# Side-chain swaps in a minibinder against cytidine deaminase

A histidine, set in a helix rich in alanines, distinguished the site studied on this cytidine deaminase from Alphaproteobacteria. Beside the helix lay a short strand and a lysine-bearing loop. All structures and binding outcomes described here came from computation, and none was measured.

Target sequence: MSDKTRKSLKKLPVGVQAQMMSLAHAALENAHAPYSGFAVGACVLTKDGHLYAGCNVENASYPCGTCAEEGALAAMVSSGGKKKLEAVLVMGAGKIAPTPCGACRQRIAEFGGKDTRILVCDEKKVQGLHVLGDLLPKTFSLKKPLKKT

Starting binder, 94 residues: MASFEELAEALERAGDDPELLREVARLIRERAAGSDPAEARFLLRVADALPRDQPPPGFFARLERNFGSPNREEARKQMARYLRYLGVLYEEER

Here is the predicted structure of the unmutated complex.
């Protein structure tokens, strides 16, 4: 286990996690997911303590759809607030705890760092805690074999 | 002392009834006494907001910016959801 991973496993305060889950759940209830039937909500926490939420918005042309994390990041940026991420929470409807896809990991990386916490949860509880560095290792790994994930 | 789940249920049952909301606020204050200091302060803000039927200061301000001002029912729904998640997360720390 790397020193970076060990330090980043220090969890967020319970009250902050509860706020993030509450906001992600509220956003998830407004998701537009008629094609998959799978609603997702997200909440991002900036380093100065602000929260922004988003939900997935599917499209009949699937490449035009947007993920929940993308929506939360858009809300963060359009609000004019701090653009440095402390954590991202993703919540799936029901009992499914979706891990961010590769595209959303890259979107998070634009405003986050290796130590950015990623919480994945269902509607009931947090199911996983990761750091961005473990989910999106160095992109220049094309010069070296990819790490097992 | 009521669990966070029991508090959330009581809040949902209270609806717009001011006597029930004051009773739920009392129970939340009682629970706050057993919580760590940061959570206690937030719980006390929730308890102060319930009889006035207004969102806790700072908790919902981000929602209002992005989604407009929540009505009273939505504010209570969010507070109940927050309490339930506190209960779940607190249990995981046992």
């Amino acid at each position: 286990m790397s020193d970076k991973t060990r330090k980043s496993l220090k969890k967020l305060p319970v009250g902050v996690q509860a706020q993030m889950m509450s906001l992600a759940h509220a956003a998830l209830e407004n998701a537009h997911a008629p094609y998959s039937g799978f609603a997702v909500g997200a909440c991002v926490l900036t380093k100065d303590g602000h929260l922004y939420a988003g939900c997935n918005v599917e499209n009949a042309s699937y490449p035009c759809g947007t993920c929940a994390e993308e929506g939360a990041l858009a809300a963060m940026v359009s609000s004019g607030g701090k653009k440095k991420l402390e954590a991202v929470l993703v919540m799936g409807a029901g009992k499914i705890a979706p891990t961010p896809c590769g595209a959303c990991r890259q979107r998070i990386a634009e405003f986050g760092g290796k130590d950015t916490r990623i919480l994945v949860c269902d509607e009931k509880k947090v199911q996983g805690l990761h750091v961005l560095g473990d989910l999106l290792p160095k992109t220049f790994s094309l010069k070296k074999p990819l790490k097992k994930t | 002392m009521a669990s966070f789940e029991e508090l959330a249920e009581a809040l949902e049952r209270a609806g717009d009834d001011p006597e029930l909301l004051r009773e739920v606020a009392r129970l939340i204050r009682e629970r706050a006494a057993g919580s760590d200091p940061a959570e206690a302060r937030f719980l006390l803000r929730v308890a102060d907001a319930l009889p006035r039927d207004q969102p806790p200061p700072g908790f919902f301000a981000r929602l209002e910016r992005n989604f407009g001002s929540p009505n009273r029912e939505e504010a209570r729904k969010q507070m109940a959801r927050y309490l339930r998640y506190l209960g779940v997360l607190y249990e995981e720390e046992r």

The binder's helix 5 lay along the target's helix from V14 to E29, passing the histidine, H25. Its helix 4 met target Q19, L23, H50 and L51, and its helix 3 approached G15 and Q19. Each variant was built on the best design so far, called the parent. Swaps always refer to binder residues.

## The rim of the interface

F42D replaced a helix 3 phenylalanine that had rested against target Q19. With this swap, predicted affinity increased, and the variant became the parent. D42 formed a hydrogen bond to the backbone of target G15, while binder Q78 lost its backbone hydrogen bond to target S22 and binder Y85 lost touch with target M91. G15 lay near the start of a helix, where free backbone amides often welcome a carboxylate, which may explain the gain.

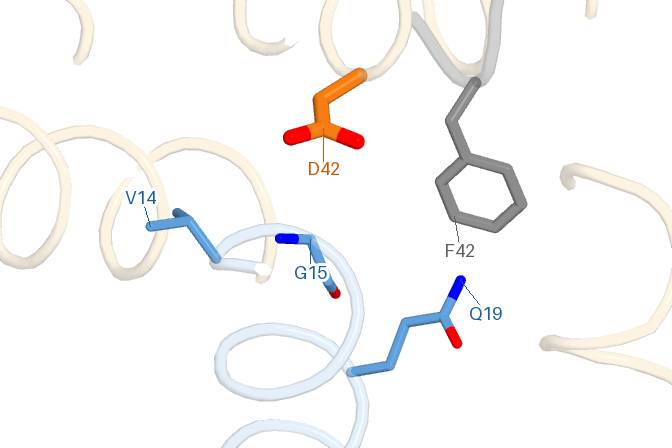
F42D near target V14, G15 and Q19, with the old side chain in gray, the new one in orange and target residues in blue. Here and below, any dashes link polar atoms that lie close in one sampled model; some don't hold up in repeat predictions, and the text doesn't count them.

E30R/R62S changed binder E30, which had no stable target contact, and R62, which had packed against target H50 and hydrogen-bonded to it. In the model, the pair appeared to improve binding, and both swaps were kept. S62 sat against target L51, while R30 stayed out of contact. A smaller residue at 62 may have let helix 4 settle against the strand, although neither swap was tested alone.

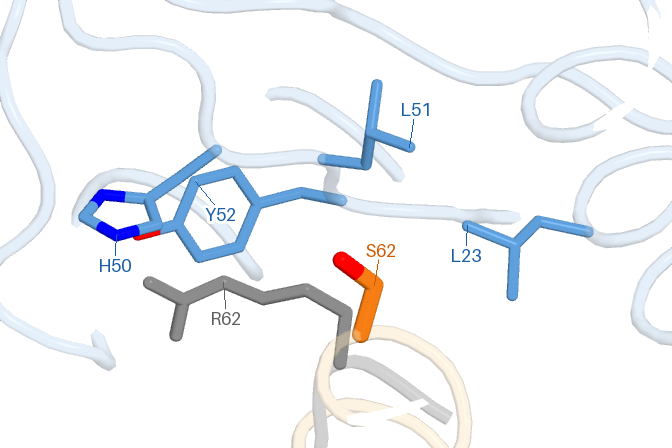
R62S with target L23, H50, L51 and Y52.

E19R/R52K/E64V/E93R altered three binder positions without lasting target contacts, along with E93, which had touched target V14. This variant was predicted to outperform the parent and took its place. R93 still lay against V14, the other three remained out of contact, and binder F59 gained packing with target L23. Removing three glutamates also made the binder more positive, but the benefit could not be assigned to charge or to any one swap.

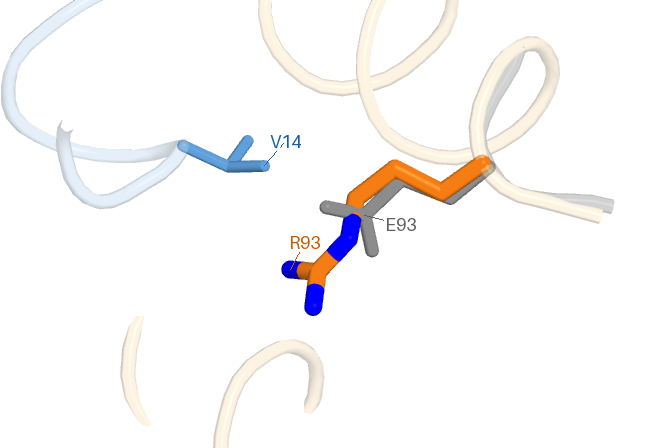
E93R beside target V14.

## Helix 4 and the central face of helix 5

L63A shortened a leucine that had packed against target L23. The variant was assessed as probably a much worse binder and was discarded. A63 made no stable contact, binder F59 came away from target S22 and L23, and binder R65 left target Y52. New contacts from binder Y82 to target G15 and from binder E92 to target K125 did not compensate. The leucine probably both covered L23 and held its neighbors in position.

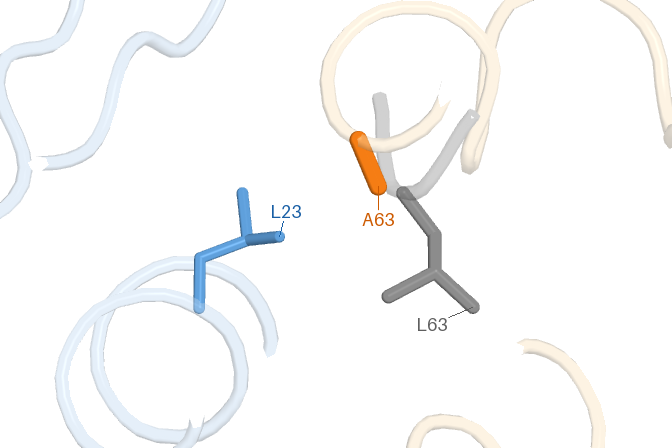
L63A beside target L23.

S62L enlarged the serine lying against target L51. Computationally, the variant bound less well than the parent, so serine stayed. L62 only grazed target L23 and L51. Binder R65 and N66 lost their packing on target Y52, N66 lost its hydrogen bond to the L51 backbone, and binder E74 came near the like-charged target E29. As suspected for arginine, a bulky residue here may have kept helix 4 from seating on the strand.

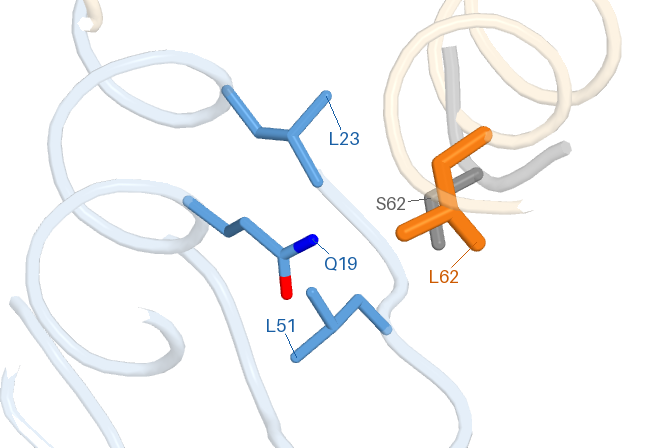
S62L with target Q19, L23 and L51.

D42V/Y85E/L86M/E92Q included a tyrosine that had packed against target A18, M21, S22, M91, E123 and K124 and hydrogen-bonded to H25 and the E123 backbone. L86 had touched target A18, while D42 had by now only brushed V14 and G15, and E92 had brushed K125 and V126. Predicted affinity fell sharply, and the parent was retained. No reliable complex was obtained. Putting a carboxylate in place of a ring on partly nonpolar surface was a plausible cause, though the other swaps may have contributed.

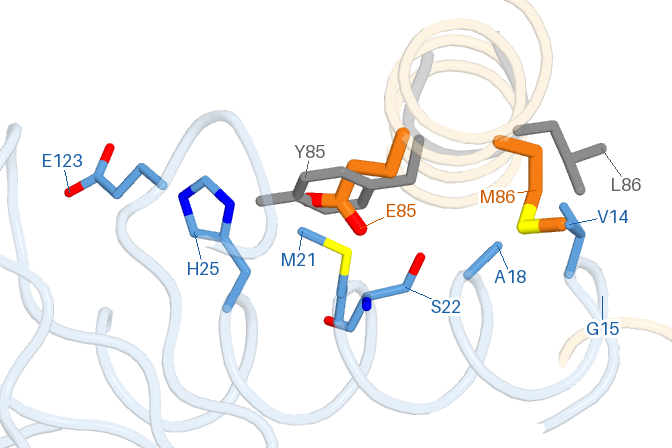
Y85E and L86M overlaid on the parent's pose, with target V14, G15, A18, M21, S22, H25 and E123.

F59A removed a ring that had spanned target Q19, S22 and L23. The model left this variant far worse at binding, and it was dropped. A59 made only glancing contact with target Q19 and L51. Binder L86 gained target V14, but binder S62, R65 and N66 each lost an interaction with the L51–Y52 strand. The ring therefore seemed to steady helix 4 as well as bury target surface.

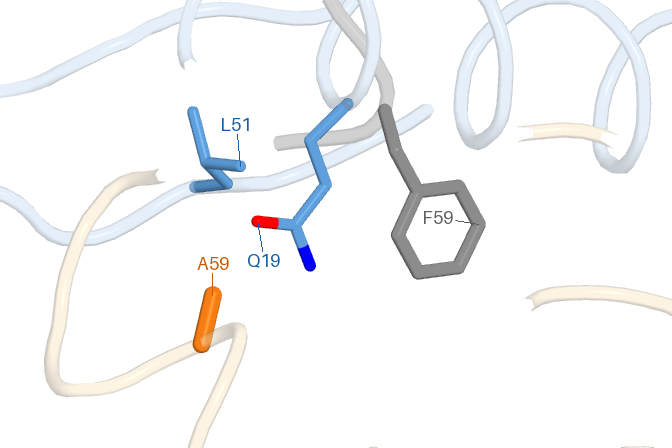
F59A with target Q19 and L51, the parent being superimposed on the new pose.

Y82M exchanged a tyrosine that had lain over target A18 and Q19. The parent was predicted to outperform this variant by a wide margin and was kept. M82 touched the same residues, so the contacts did not explain the drop. A flat, rigid ring may have covered this shallow surface better than a flexible chain.

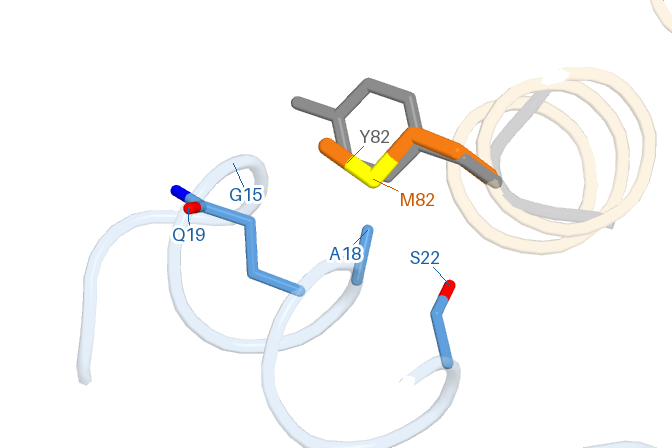
Y82M with target G15, A18, Q19 and S22.

F67S/R81Q/L86I/Y90H changed F67, which had packed against target L23, A26, A27 and A53, and R81, which had lain along S22 and H25, hydrogen-bonded to H25 and formed a salt bridge with E29. L86 and Y90 had touched target A18 and V14, respectively. The combination was judged a much poorer binder in the model and was not kept. Its placement on the target was uncertain. Serine probably left a hydrophobic patch uncovered, and glutamine could not supply a salt bridge, but these effects were not separated.

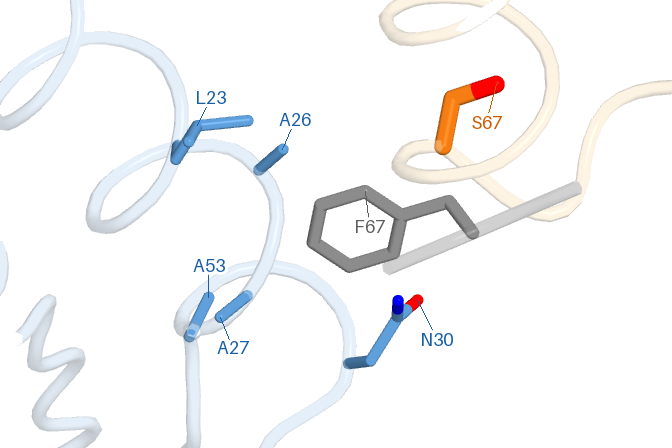
F67S overlaid on the parent's pose, with target L23, A26, A27, N30 and A53.

K77V/Q78L/R81M/R93K replaced K77 and R81, both salt-bridged to target E29, with R81 also engaging S22 and H25. Q78 had skimmed target S22 and A26, and R93 had touched V14. In the computation, the variant compared very unfavorably with the parent and was set aside. It yielded no dependable binding mode. Leaving E29 without its positive partners was a likely contributor, although no swap was isolated.

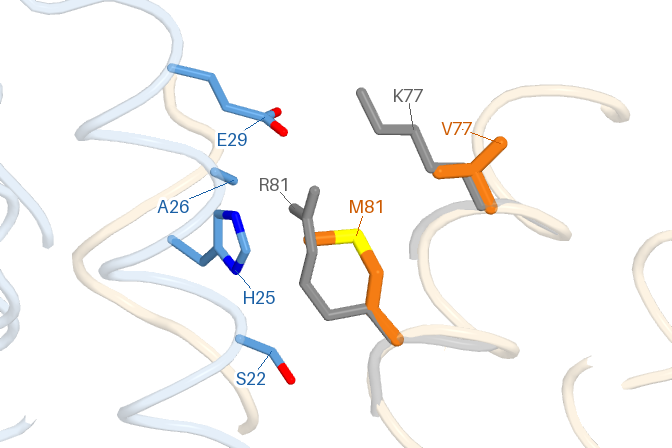
R81M and K77V overlaid on the parent's pose, with target S22, H25, A26 and E29.

## The scaffold and the surface around target V14

F4H/P18D changed binder residues in helices 1 and 2, neither in steady contact with the target. Predicted affinity decreased, and the parent stood. The new side chains were also out of contact, so the interface offered no explanation. An effect on the binder's own fold was possible.

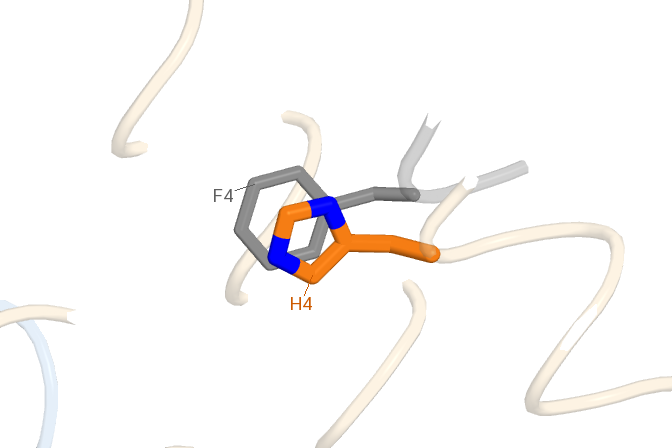
F4H, with no target residue near enough to be drawn.

D42N converted the aspartate at the edge of target V14 and G15 into its neutral amide. In the model, this appeared to weaken binding greatly, and aspartate was retained. The variant could not be placed with confidence. Since the two side chains are almost the same size, the charge probably mattered, perhaps near the start of the target helix or within the binder itself. The parent's faint contacts alone did not account for so large an effect.

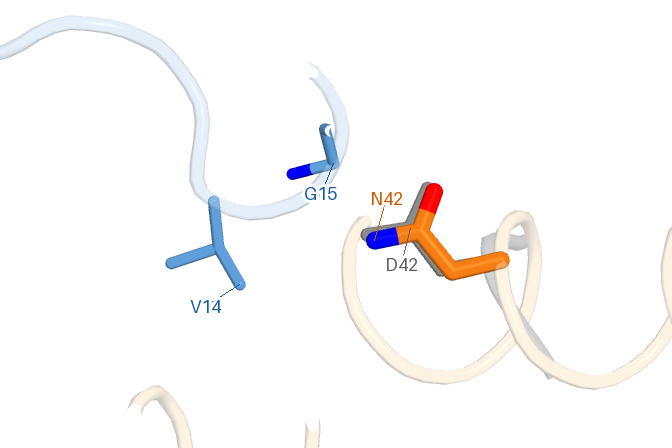
D42N overlaid on the parent's pose, with target V14 and G15.

G58S/R93E changed a loop glycine that had just reached target Q19 and reversed the charge of the residue lying against target V14. The variant was predicted to fall far short of the parent and was discarded. No convincing complex emerged. Serine may have strained the loop before helix 4, or the restored glutamate may have been unfavorable, and the pair could not distinguish these possibilities.

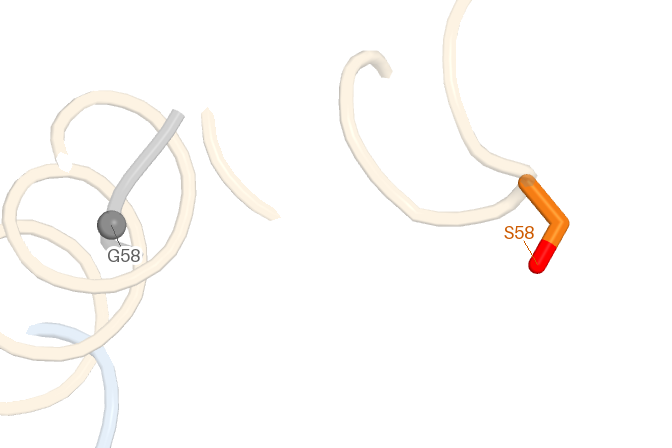
G58S overlaid on the parent's pose, with no target residue within drawing range.

L86R replaced a leucine that had packed against target A18. It was rated as probably a far weaker binder, and leucine stayed. The model found no well-defined pose. A long, charged side chain probably fitted badly against the methyl group of A18, which offered nothing to pair with the charge.

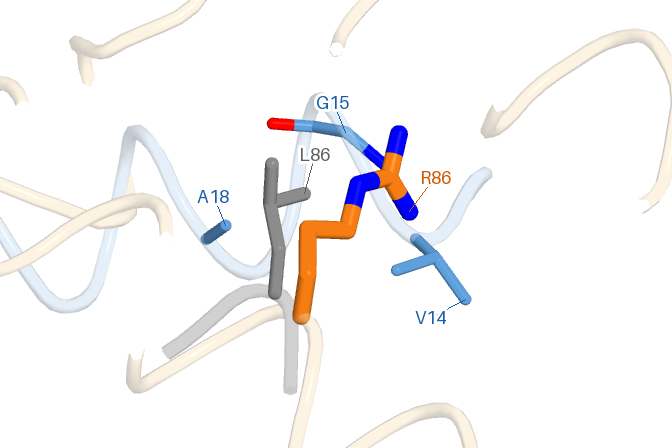
L86R overlaid on the parent's pose, with target V14, G15 and A18.

S3T/F4H altered two residues near the binder's N-terminus, neither with a persistent target contact. Computed binding was much poorer than the parent's, and the variant was not carried forward. Both positions remained off the interface, yet binder F59 lost packing with target S22 and L23, and binder S62 lost target L51. New hydrogen bonds ran from the F59 backbone to target Q19 and from binder Q78 to target S22. F4H had now appeared in two weaker variants, suggesting that F4 supported the fold, though it was never changed alone.

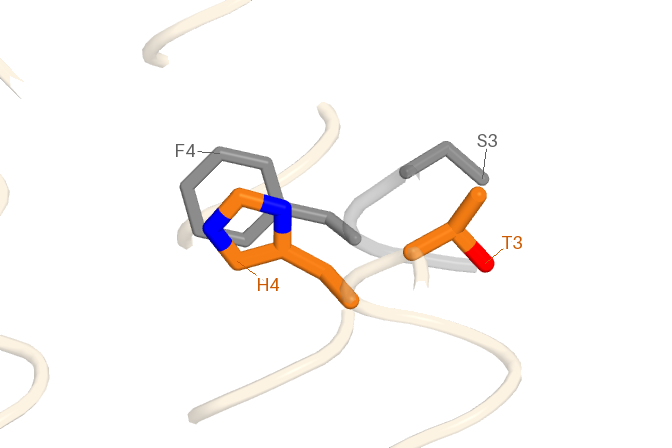
S3T and F4H, with no target residue close enough to appear.

L86A/R93E changed the residues resting on target A18 and V14, respectively. Affinity was expected to drop steeply, so the parent was unchanged. A86 only skirted V14 and A18, and E93 scarcely reached V14. Binder F59 also lost target S22 and L23, and binder V88 lost target K125. Thinner packing at this end of helix 5 may have loosened the wider interface, with either swap potentially responsible.

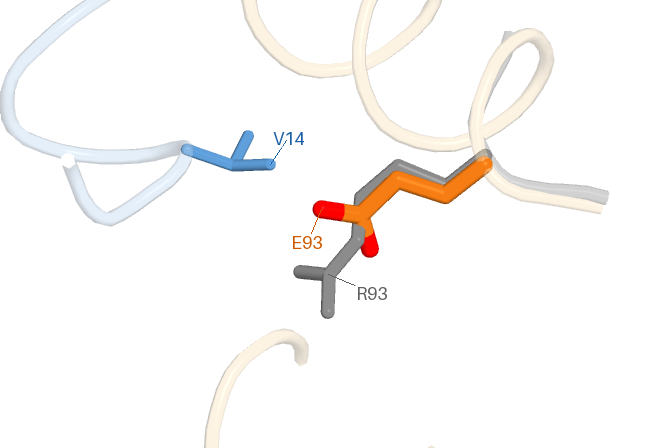
R93E beside target V14.

D42I/Y85E/L89N/R93Q replaced L89, which had packed against target V14, Q17, A18 and M21, and Y85, which had reached from A18 and H25 to the E123 loop. D42 had grazed target V14 and G15, and R93 had touched V14. The modelled variant appeared far worse at binding and was dropped. No trustworthy pose was found. Polar groups at 85 and 89 were probably ill suited to the surface around M21, but the loss of aspartate at 42 might have been enough by itself.

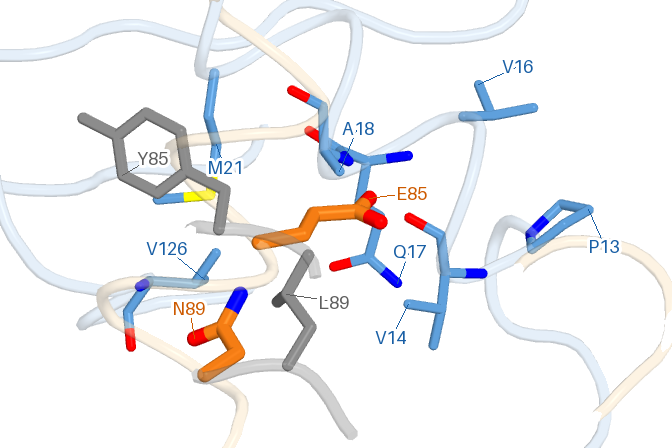
Y85E and L89N overlaid on the parent's pose, with target P13, V14, V16, Q17, A18, M21 and V126.

N66D/K77I/L86M/L89F included an asparagine that had hydrogen-bonded to the backbone of target L51 and A53 and packed against Y52 and A53. K77 had paired with target E29, L86 had touched A18, and L89 had covered V14, Q17, A18 and M21. The variant was predicted to underperform the parent badly and was not adopted. Its position on the target was unresolved. Aspartate lacks the amide that can donate hydrogen bonds to a strand, isoleucine cannot form a salt bridge, and phenylalanine may have been too bulky, so several causes were plausible.

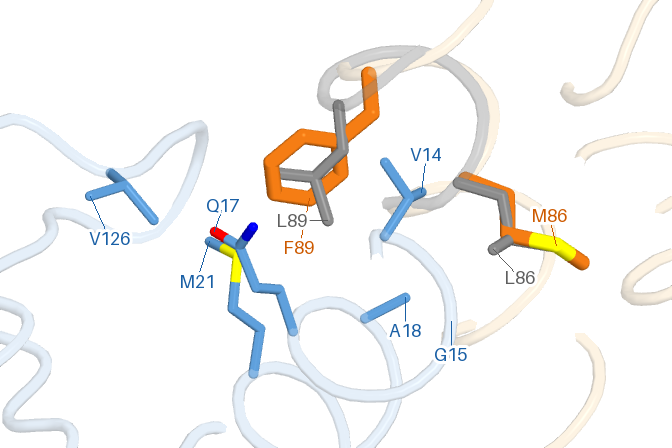
L89F and L86M with target V14, G15, Q17, A18, M21 and V126.

## The interface as a whole

The best design carried E19R/E30R/F42D/R52K/R62S/E64V/E93R. It was predicted to bind far better than the starting design, with a confidently modelled interface.

Final binder: MASFEELAEALERAGDDPRLLREVARLIRRRAAGSDPAEARDLLRVADALPKDQPPPGFFASLVRNFGSPNREEARKQMARYLRYLGVLYEERR

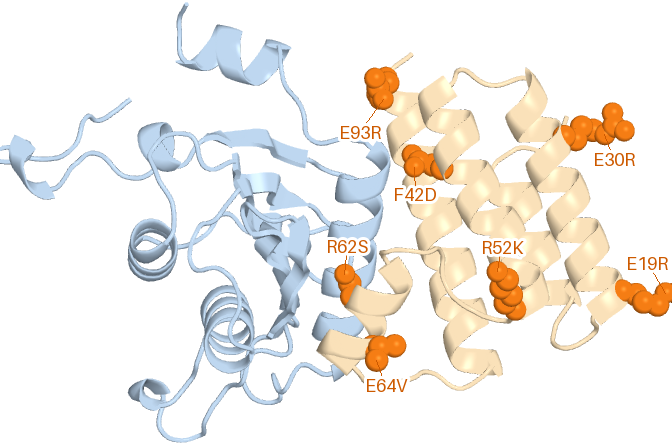
The final complex, with the target in pale blue, the binder in pale orange and side chains that differ from the start as orange spheres.

The predictions favored broad hydrophobic coverage of the target helix by binder helices 4 and 5. Single swaps supported an aromatic ring at 59 over target Q19, S22 and L23, leucine at 63 against L23, tyrosine at 82 over A18 and Q19, and leucine rather than arginine at 86 against A18. They also favored aspartate over phenylalanine or asparagine at 42, and serine over leucine at 62, beside the target's strand.

Other preferences rested on contacts and combined swaps and were less certain. These were F67 on the patch around target L23 and A26, L89 near M21, and Y85 providing both a ring and hydrogen bonds between H25 and the E123 loop. They also included an amide at 66 for the strand backbone and positive side chains at 77 and 81 for target E29.

The predictions argued against trimming the large nonpolar residues, putting charge against target A18, or crowding position 62. Distant positions such as binder F4 could not be assumed free to vary, since swaps away from the interface also lowered predicted binding.